# Substitutions in a minibinder against prephenate dehydrogenase

An asparagine near the target's amino terminus marks one end of this binding site, offering a polar amide beside a helical surface of leucines, valines and charged side chains. The target is prephenate dehydrogenase from Idiomarinaceae, and the binder is a helical miniprotein of 69 residues.

Target sequence: MSDNLETVENKLQEHLQQLYRQVIDADQYLDDLRQQGKAKFQGIFAEQTVFESTGNRFQPYLNEIAANFEKWQHDKEDEQQLQLLVQQLQLMTETLARLKVIRQAG

Starting binder: SEAEEVKLIAIFEIVLSSRLLEFVEFAYDILKEIVGQTPTPRLIRLFRRFERHMREVRREDARRARRNQ

Predicted structure:
């Protein structure tokens, strides 16, 4: 097995752990807004094809990413699975960053 | 291997479409380590493309920060 794929695996693992904390924070903020009657978010990812999950919280999408990462760990030759993971991570990271901007403006 | 190298290049090329500094920097750190381990001509060229892209994204991020002051 290539040292390069091991490097990717280790970095993805670390990134997922960091995302876990960010997702807990983001979901708590969304829950607080809903309790205050300030529903600014209706869907996390409105029109997209990289997640099978749906909903108004980030946690199910992170769970889907984690499950897909585990699948890739068991078949690292699966290029399509890794491409899907990268696309999911990109969309998740972009959406969390957008939420951070909204929180700062508001 | 060459097949593995082609697969890695395809993955990092997806990130070159990103304008989000945090995501580009994450991918850049990985690619830097890969090039250090396996400095092939193709990976070195990809790394140079990434450096240019990241500089562009950093400038955009800095301009955005100034406008939001």
């Amino acid at each position: 097995m290539s040292d390069n794929l091991e490097t990717v695996e280790n970095k993805l693992q670390e990134h997922l752990q960091q995302l876990y904390r960010q997702v807990i924070d983001a979901d708590q903020y969304l829950d607080d807004l809903r309790q205050q009657g300030k529903a600014k978010f209706q869907g996390i990812f409105a029109e997209q094809t990289v997640f099978e999950s749906t909903g108004n919280r980030f946690q199910p999408y992170l769970n889907e990413i984690a499950a897909n990462f585990e699948k890739w760990q068991h078949d690292k030759e699966d290029e399509q699975q890794l491409q899907l993971l990268v696309q999911q991570l990109q969309l998740m990271t972009e959406t969390l960053a957008r939420l951070k901007v909204i929180r700062q403006a508001g | 291997s060459e097949a593995e190298e082609v697969k890695l290049i395809a993955i990092f090329e997806i990130v070159l479409s990103s304008r989000l500094l945090e995501f580009v920097e994450f991918a850049y750190d990985i690619l830097k380590e890969i090039v250090g381990q396996t400095p092939t001509p193709r990976l070195i060229r990809l790394f140079r493309r990434f450096e240019r892209h990241m500089r562009e994204v950093r400038r955009e991020d800095a301009r955005r920060a100034r406008r939001n002051q």

All structures and changes in binding come from a computer model's assessment of each variant, and none is measured.

Initially, binder helix 1 lies against target Glu79, Leu82 and Gln83, while helix 2 runs from target Thr93 past Lys11 to that asparagine, Asn4. Each variant is built on and compared with the baseline, the best design so far. Residues belong to the binder unless introduced as the target's.

## p.Phe26Ser

Problem: Phe26, in helix 2, rests against target Lys11, Leu12 and His15. What happens with serine?

Solution: The variant scores far below the baseline, and no reliable bound arrangement emerges. Serine is probably too small and polar to cover this patch.

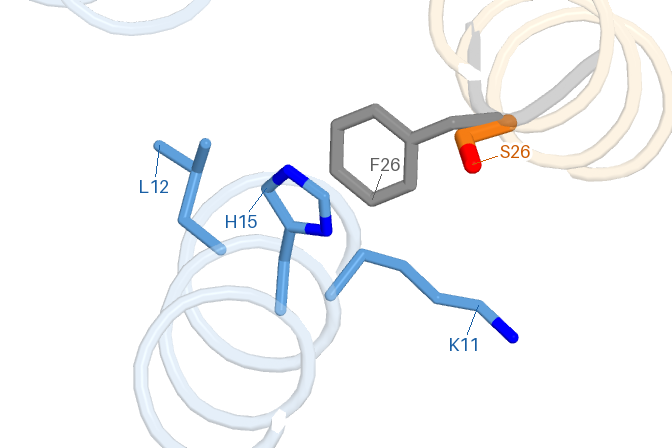
Close-up of p.Phe26Ser on the baseline pose, with the old side chain gray, the new one orange, and target Lys11, Leu12 and His15 blue. Here and below, any dashes link polar atoms that lie close in one sampled model; the text counts only contacts that most of the models share.

## p.Leu43Tyr

Problem: Leu43, in helix 3, has no consistent target contact. Does tyrosine make a difference?

Solution: This design is predicted to bind much more tightly and becomes the baseline. Tyr43 only grazes target Asn4, while Leu8 loses its contact there. These small changes do not explain so large a gain.

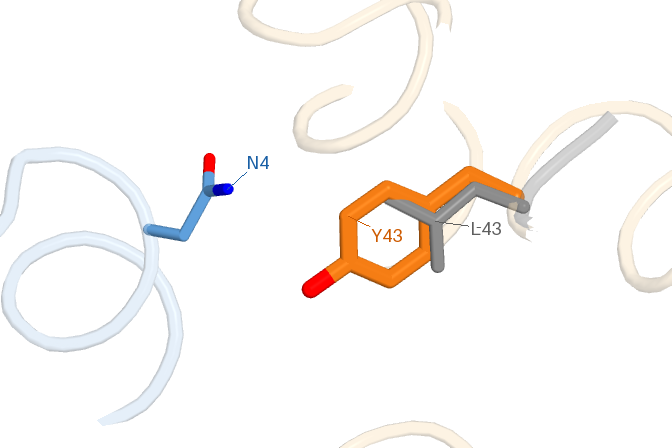
p.Leu43Tyr beside target Asn4.

## p.Glu4Thr/p.Phe23Ser

Problem: Glu4, in helix 1, hydrogen-bonds to target Ser2 and touches target Leu5. Phe23, in helix 2, covers target Leu89, Gln90 and Thr93. How do threonine and serine fare?

Solution: Together they are expected to reduce affinity sharply. Thr4 keeps only target Leu5, Ser23 meets only target Glu94, and Leu20 leaves target Thr93 and Ala97. Lost packing and hydrogen bonding may outweigh new contacts elsewhere, but the substitutions' effects cannot be separated.

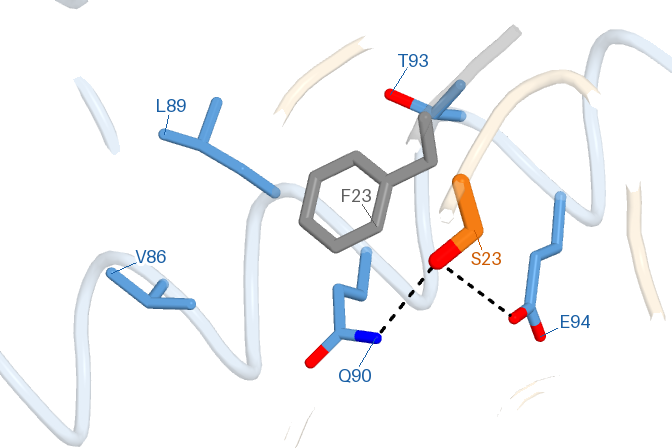
p.Phe23Ser among target Val86, Leu89, Gln90, Thr93 and Glu94.

## p.Ile11Ala

Problem: Ile11, in helix 1, nestles against target Leu82, Gln83 and Val86. What follows from trimming it to alanine?

Solution: A much weaker binder is expected. The pose shifts, with Ala11 touching target Gln83 and hydrogen-bonding through its backbone to target Gln87. Glu4 leaves target Ser2 and approaches target Glu79, so in this background repulsion between like charges may contribute.

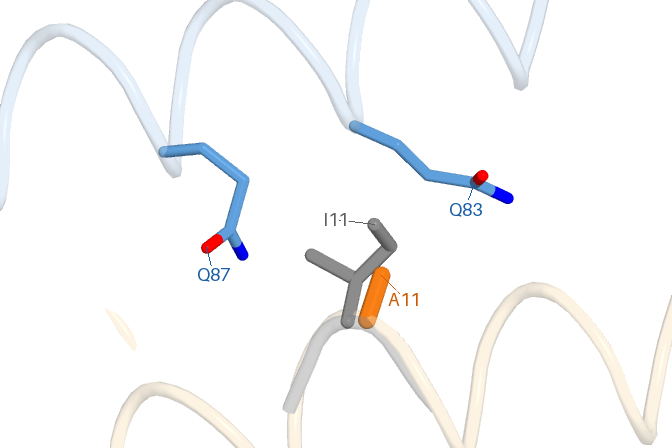
p.Ile11Ala near target Gln83 and Gln87, with the old binder laid onto the new pose.

## p.Phe26His

Problem: Can histidine stand in for the Phe26 ring against target Lys11, Leu12 and His15?

Solution: The variant is predicted to bind far more weakly, and its placement is uncertain. With serine also disfavored, the patch seems to need a large nonpolar face, which histidine's smaller, polar ring lacks.

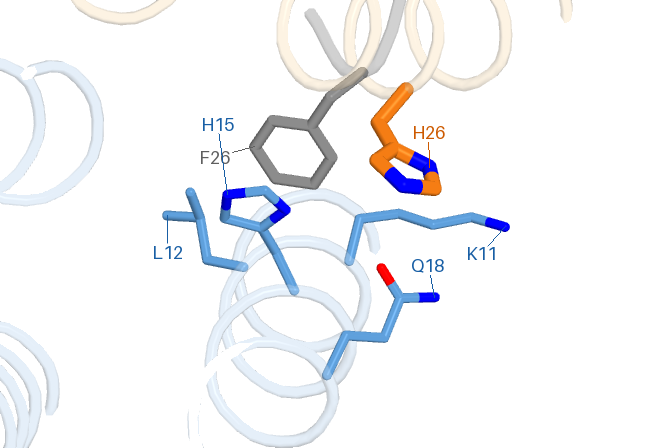
p.Phe26His with target Lys11, Leu12, His15 and Gln18.

## p.Ile34His

Problem: Ile34, late in helix 2, leans on target Asn4. How does histidine suit this polar neighbor?

Solution: It scores far below isoleucine, leaving no dependable model of the complex. The ring may fit poorly where a compact, branched side chain sits.

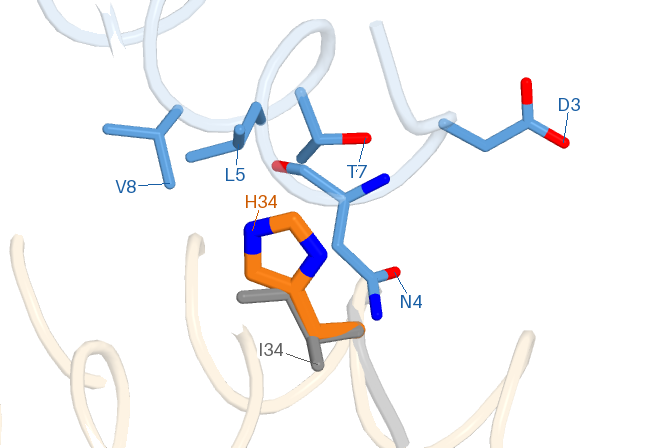
p.Ile34His on the baseline pose, near target Asn4, Thr7 and Val8.

## p.Glu33Asp

Problem: Glu33, in helix 2, touches target Thr7 and forms a salt bridge with target Lys11. What does a shorter acid do?

Solution: Predicted affinity is about the same, and the baseline keeps Glu33. Asp33 holds the salt bridge without touching target Thr7, suggesting that the latter contact is dispensable.

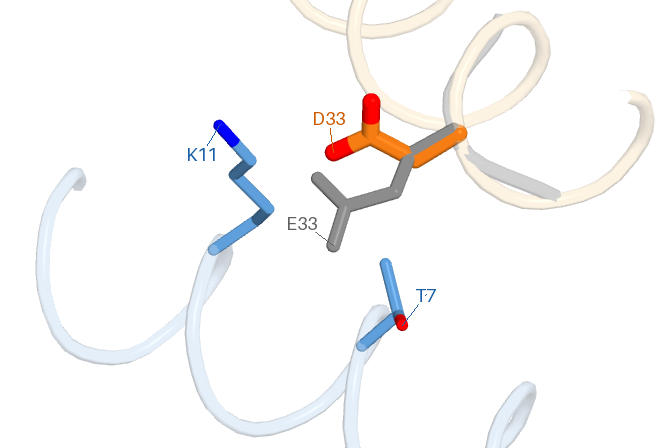
p.Glu33Asp facing target Thr7 and Lys11.

## p.Ile34Tyr

Problem: Tyrosine offers both a ring and a hydroxyl. How does it compare with Ile34 against target Asn4?

Solution: The substitution is expected to reduce affinity greatly. The binder cannot be placed with confidence, so crowding by the larger side chain is only a plausible explanation.

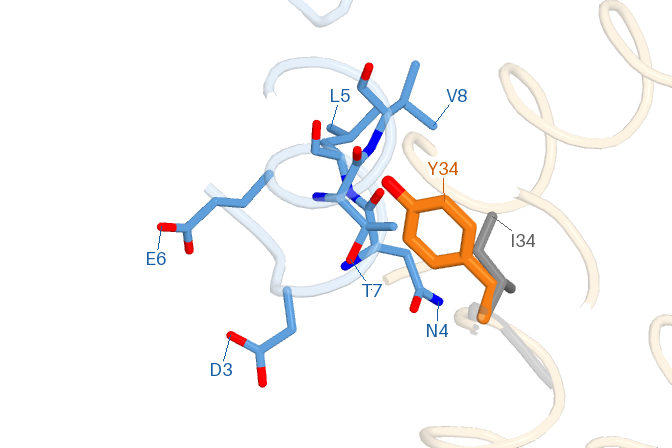
p.Ile34Tyr on the baseline pose, beside target Asp3 through Val8.

## p.Asp29Ala/p.Ile34Asn

Problem: In helix 2, Asp29 has no regular partner on the target, while Ile34 contacts target Asn4. What do alanine and asparagine bring?

Solution: Much weaker binding is predicted, with no trustworthy pose. Asparagine is close to isoleucine in size, hinting that position 34 also needs nonpolar character, although p.Asp29Ala could share responsibility.

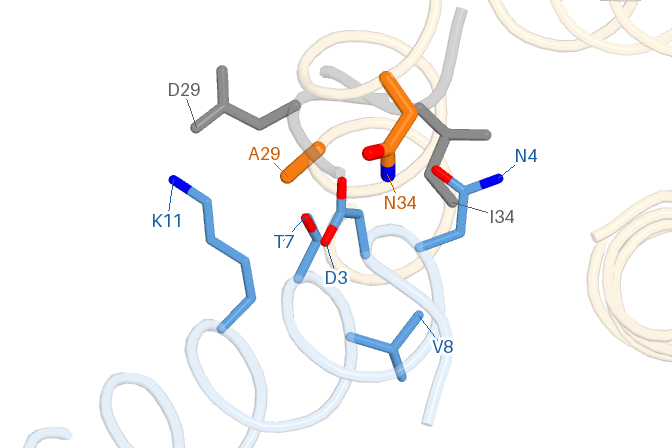
p.Asp29Ala/p.Ile34Asn on the baseline pose, with target Asn4, Thr7, Val8 and Lys11.

## p.Glu4Tyr

Problem: Glu4 hydrogen-bonds to target Ser2 and lies against target Leu5. What does an aromatic replacement do?

Solution: The result is expected to be a far weaker binder. Tyr4 retains target Leu5 but loses the hydrogen bond, as Thr4 does. That loss may matter more than a new salt bridge between Lys7 and target Glu79.

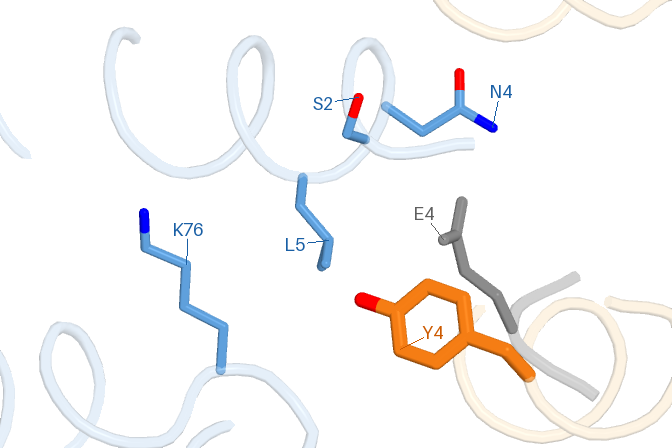
p.Glu4Tyr near target Ser2, Asn4, Leu5 and Lys76.

## p.Ile30Glu

Problem: Ile30, midway along helix 2, sits against target Val8 and Lys11. How does glutamate fare beside that lysine?

Solution: It scores far below the baseline, without a credible bound pose. The cost of burying a charge against target Val8 probably exceeds any attraction to the lysine.

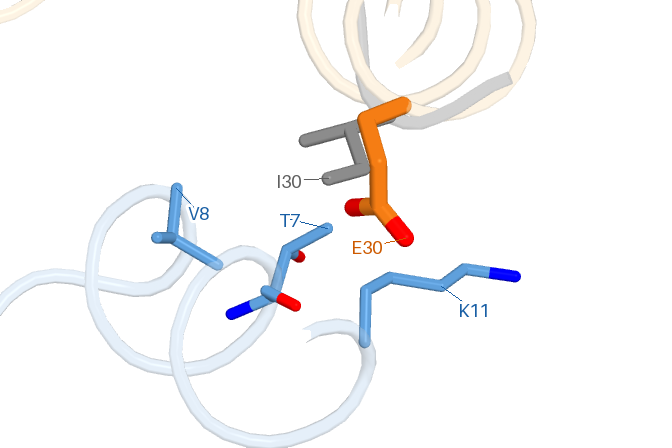
p.Ile30Glu on the baseline pose, with target Thr7, Val8 and Lys11.

## p.Glu22Asn

Problem: Glu22, early in helix 2, just brushes target Gln22 and Thr93. Does asparagine change anything?

Solution: The variant is predicted to bind more weakly. Asn22 makes no lasting target contact. Glutamate's reach, charge or greater preference for helices could matter, but such light contacts leave the cause open.

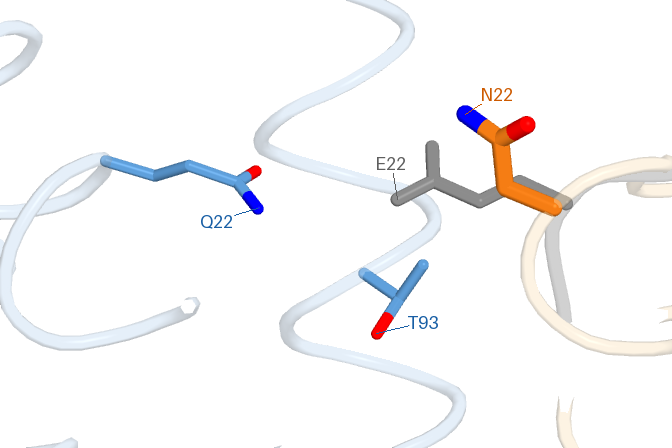
p.Glu22Asn beside target Gln22 and Thr93.

## p.Tyr43Glu

Problem: Tyr43 reaches from helix 3 to skim target Asn4. What happens with glutamate instead?

Solution: A large drop in affinity is expected. Glu43 has no consistent target contact, and hydrogen bonds vanish from Gln37 to target Asn4 and Thr7, and from Thr38 to target Asn4. Tyrosine may help indirectly by supporting this end of the binder.

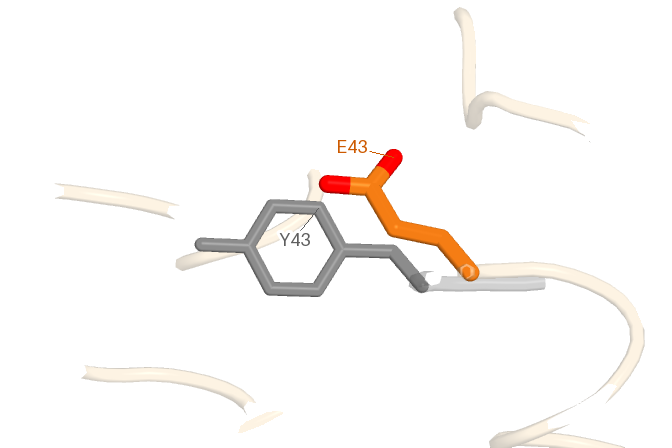
p.Tyr43Glu with the old binder laid onto the new pose and no target residue close enough to draw.

## p.Val15Ile/p.Phe23Ile

Problem: Val15, in helix 1, lightly touches target Val86, and Phe23 covers target Leu89, Gln90 and Thr93. What if both become isoleucine?

Solution: The pair scores below the baseline. Ile15 settles against target Val86, while Ile23 exchanges target Leu89 for target Glu94, and Ile30 loses target Val8. Phenylalanine may be needed to reach that leucine, though neither substitution is tested alone.

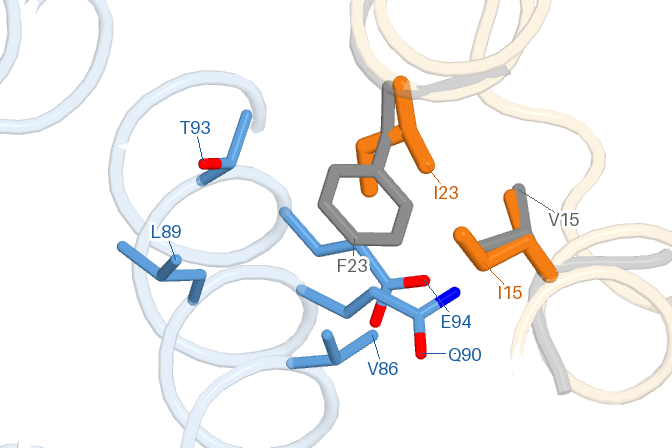
p.Val15Ile/p.Phe23Ile with target Val86, Leu89, Gln90, Thr93 and Glu94.

## p.Gln37Tyr

Problem: Gln37, at the end of helix 2, hydrogen-bonds to target Asn4 and Thr7. How does tyrosine compare?

Solution: The two score about level, and Gln37 stays. Tyr37 makes only glancing contact with the same residues, so these hydrogen bonds appear to contribute little on balance.

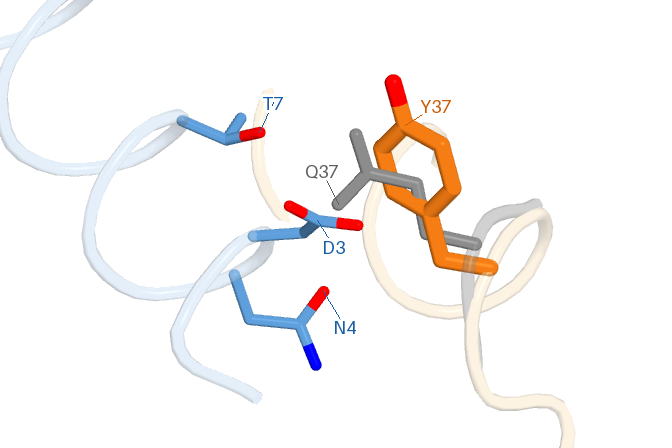
p.Gln37Tyr near target Asp3, Asn4 and Thr7.

## p.Glu4Val/p.Glu22Lys

Problem: Glu4 engages target Ser2 and Leu5, while Glu22 grazes target Gln22 and Thr93. What follows when valine and lysine replace these acids?

Solution: This variant is predicted to bind much more weakly. Val4 touches target Leu5 without bonding to target Ser2, and Lys22 finds no stable partner. Both substitutions may contribute, since replacing either glutamate alone also scores lower.

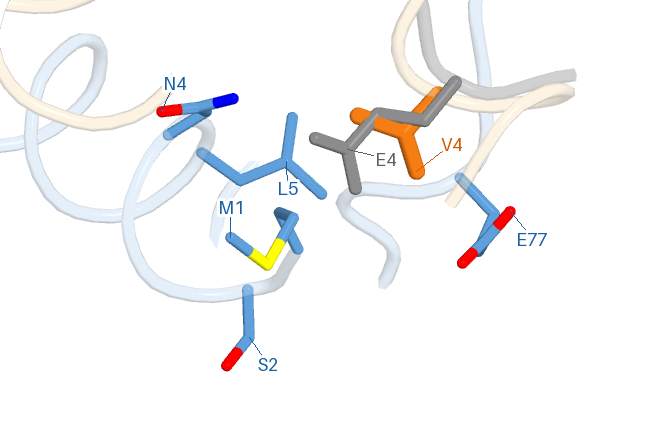
p.Glu4Val near target Ser2, Asn4, Leu5 and Glu77.

## p.Lys7Met

Problem: Lys7, in helix 1, forms a salt bridge with target Glu77 and touches target Glu79. What does uncharged methionine do?

Solution: It is expected to enhance affinity and joins the baseline. Met7 lies against both target glutamates. An exposed salt bridge often yields little net energy, and methionine may provide packing without the cost of stripping water from a charge.

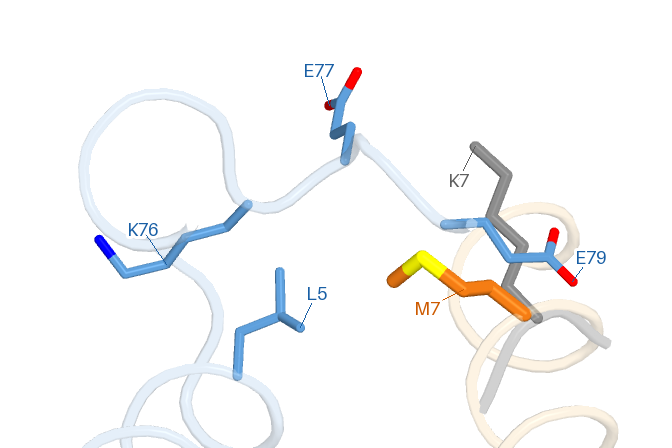
p.Lys7Met among target Leu5, Lys76, Glu77 and Glu79.

## p.Ile11Ala/p.Phe47Leu

Problem: Ile11 contacts target Leu82, Gln83 and Val86, whereas Phe47, in helix 3, has no persistent target contact. What happens when both shrink?

Solution: The variant is expected to be a stronger binder, and both substitutions are kept. Ala11 retains target Leu82, Met7 now reaches it too, and Ile14 gains target Val86 and Gln87. Helix 1 may seat differently, letting neighbors compensate. Because p.Ile11Ala alone scores far lower in the earlier baseline, its effect seems to depend on Leu47, Met7 or both.

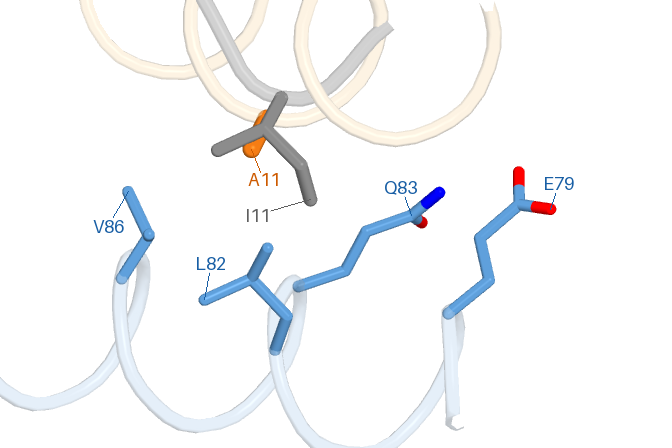
p.Ile11Ala with target Glu79, Leu82, Gln83 and Val86.

## p.Ile30Tyr

Problem: Ile30 still rests on target Val8 and Lys11. How does tyrosine fit there?

Solution: It scores far below the baseline. Tyr30 hydrogen-bonds to the backbone of target Lys11 and contacts target Lys11 and Leu12, both of which Phe26 loses. The tyrosine apparently abandons target Val8 and competes with its own neighbor.

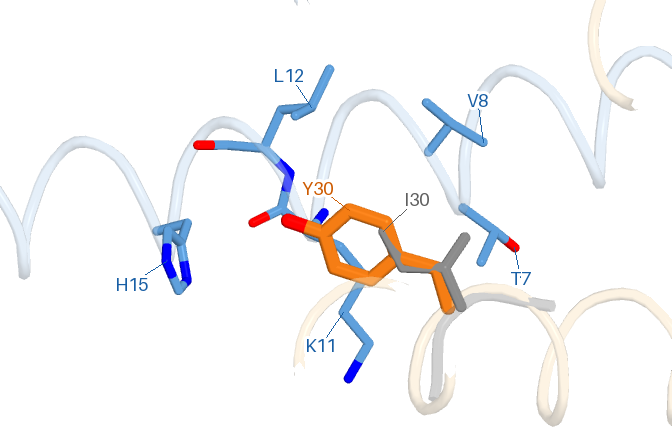
p.Ile30Tyr near target Val8, Lys11, Leu12 and His15.

## The resulting design

The best design carries p.Lys7Met/p.Ile11Ala/p.Leu43Tyr/p.Phe47Leu. It is predicted to bind far more tightly than the start, with a confidently modelled interface.

Final binder: SEAEEVMLIAAFEIVLSSRLLEFVEFAYDILKEIVGQTPTPRYIRLLRRFERHMREVRREDARRARRNQ

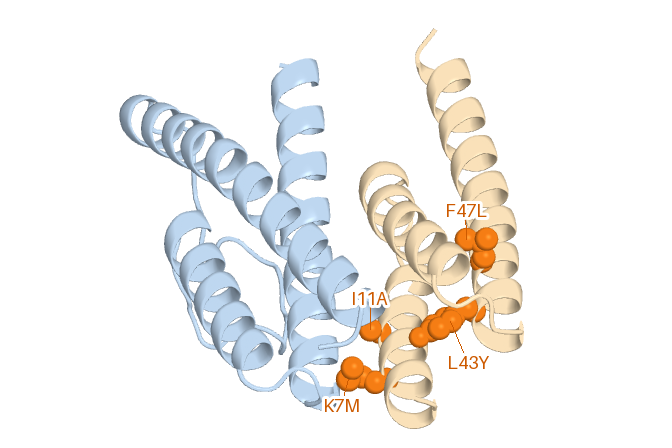
The whole final complex, with the target pale blue, the binder pale orange and side chains that differ from the start as orange spheres.

## What this target wants

The predictions favor a nonpolar stripe along helix 2: Phe26 against target Lys11, Leu12 and His15, Ile30 against target Val8, and Ile34 against target Asn4. Avoid small or polar replacements at 26, and polar or bulky aromatic ones at 30 and 34. Phe23 against target Leu89 also seems preferred, although that evidence comes from paired substitutions.

On helix 1, they favor glutamate at 4, hydrogen-bonded to target Ser2, and methionine over lysine at 7. Alanine at 11 is favored only alongside Met7 and Leu47. At the margins, Tyr43 and Glu22 are worth keeping despite their sparse contacts, whereas position 33 tolerates a shorter acid and position 37 a tyrosine.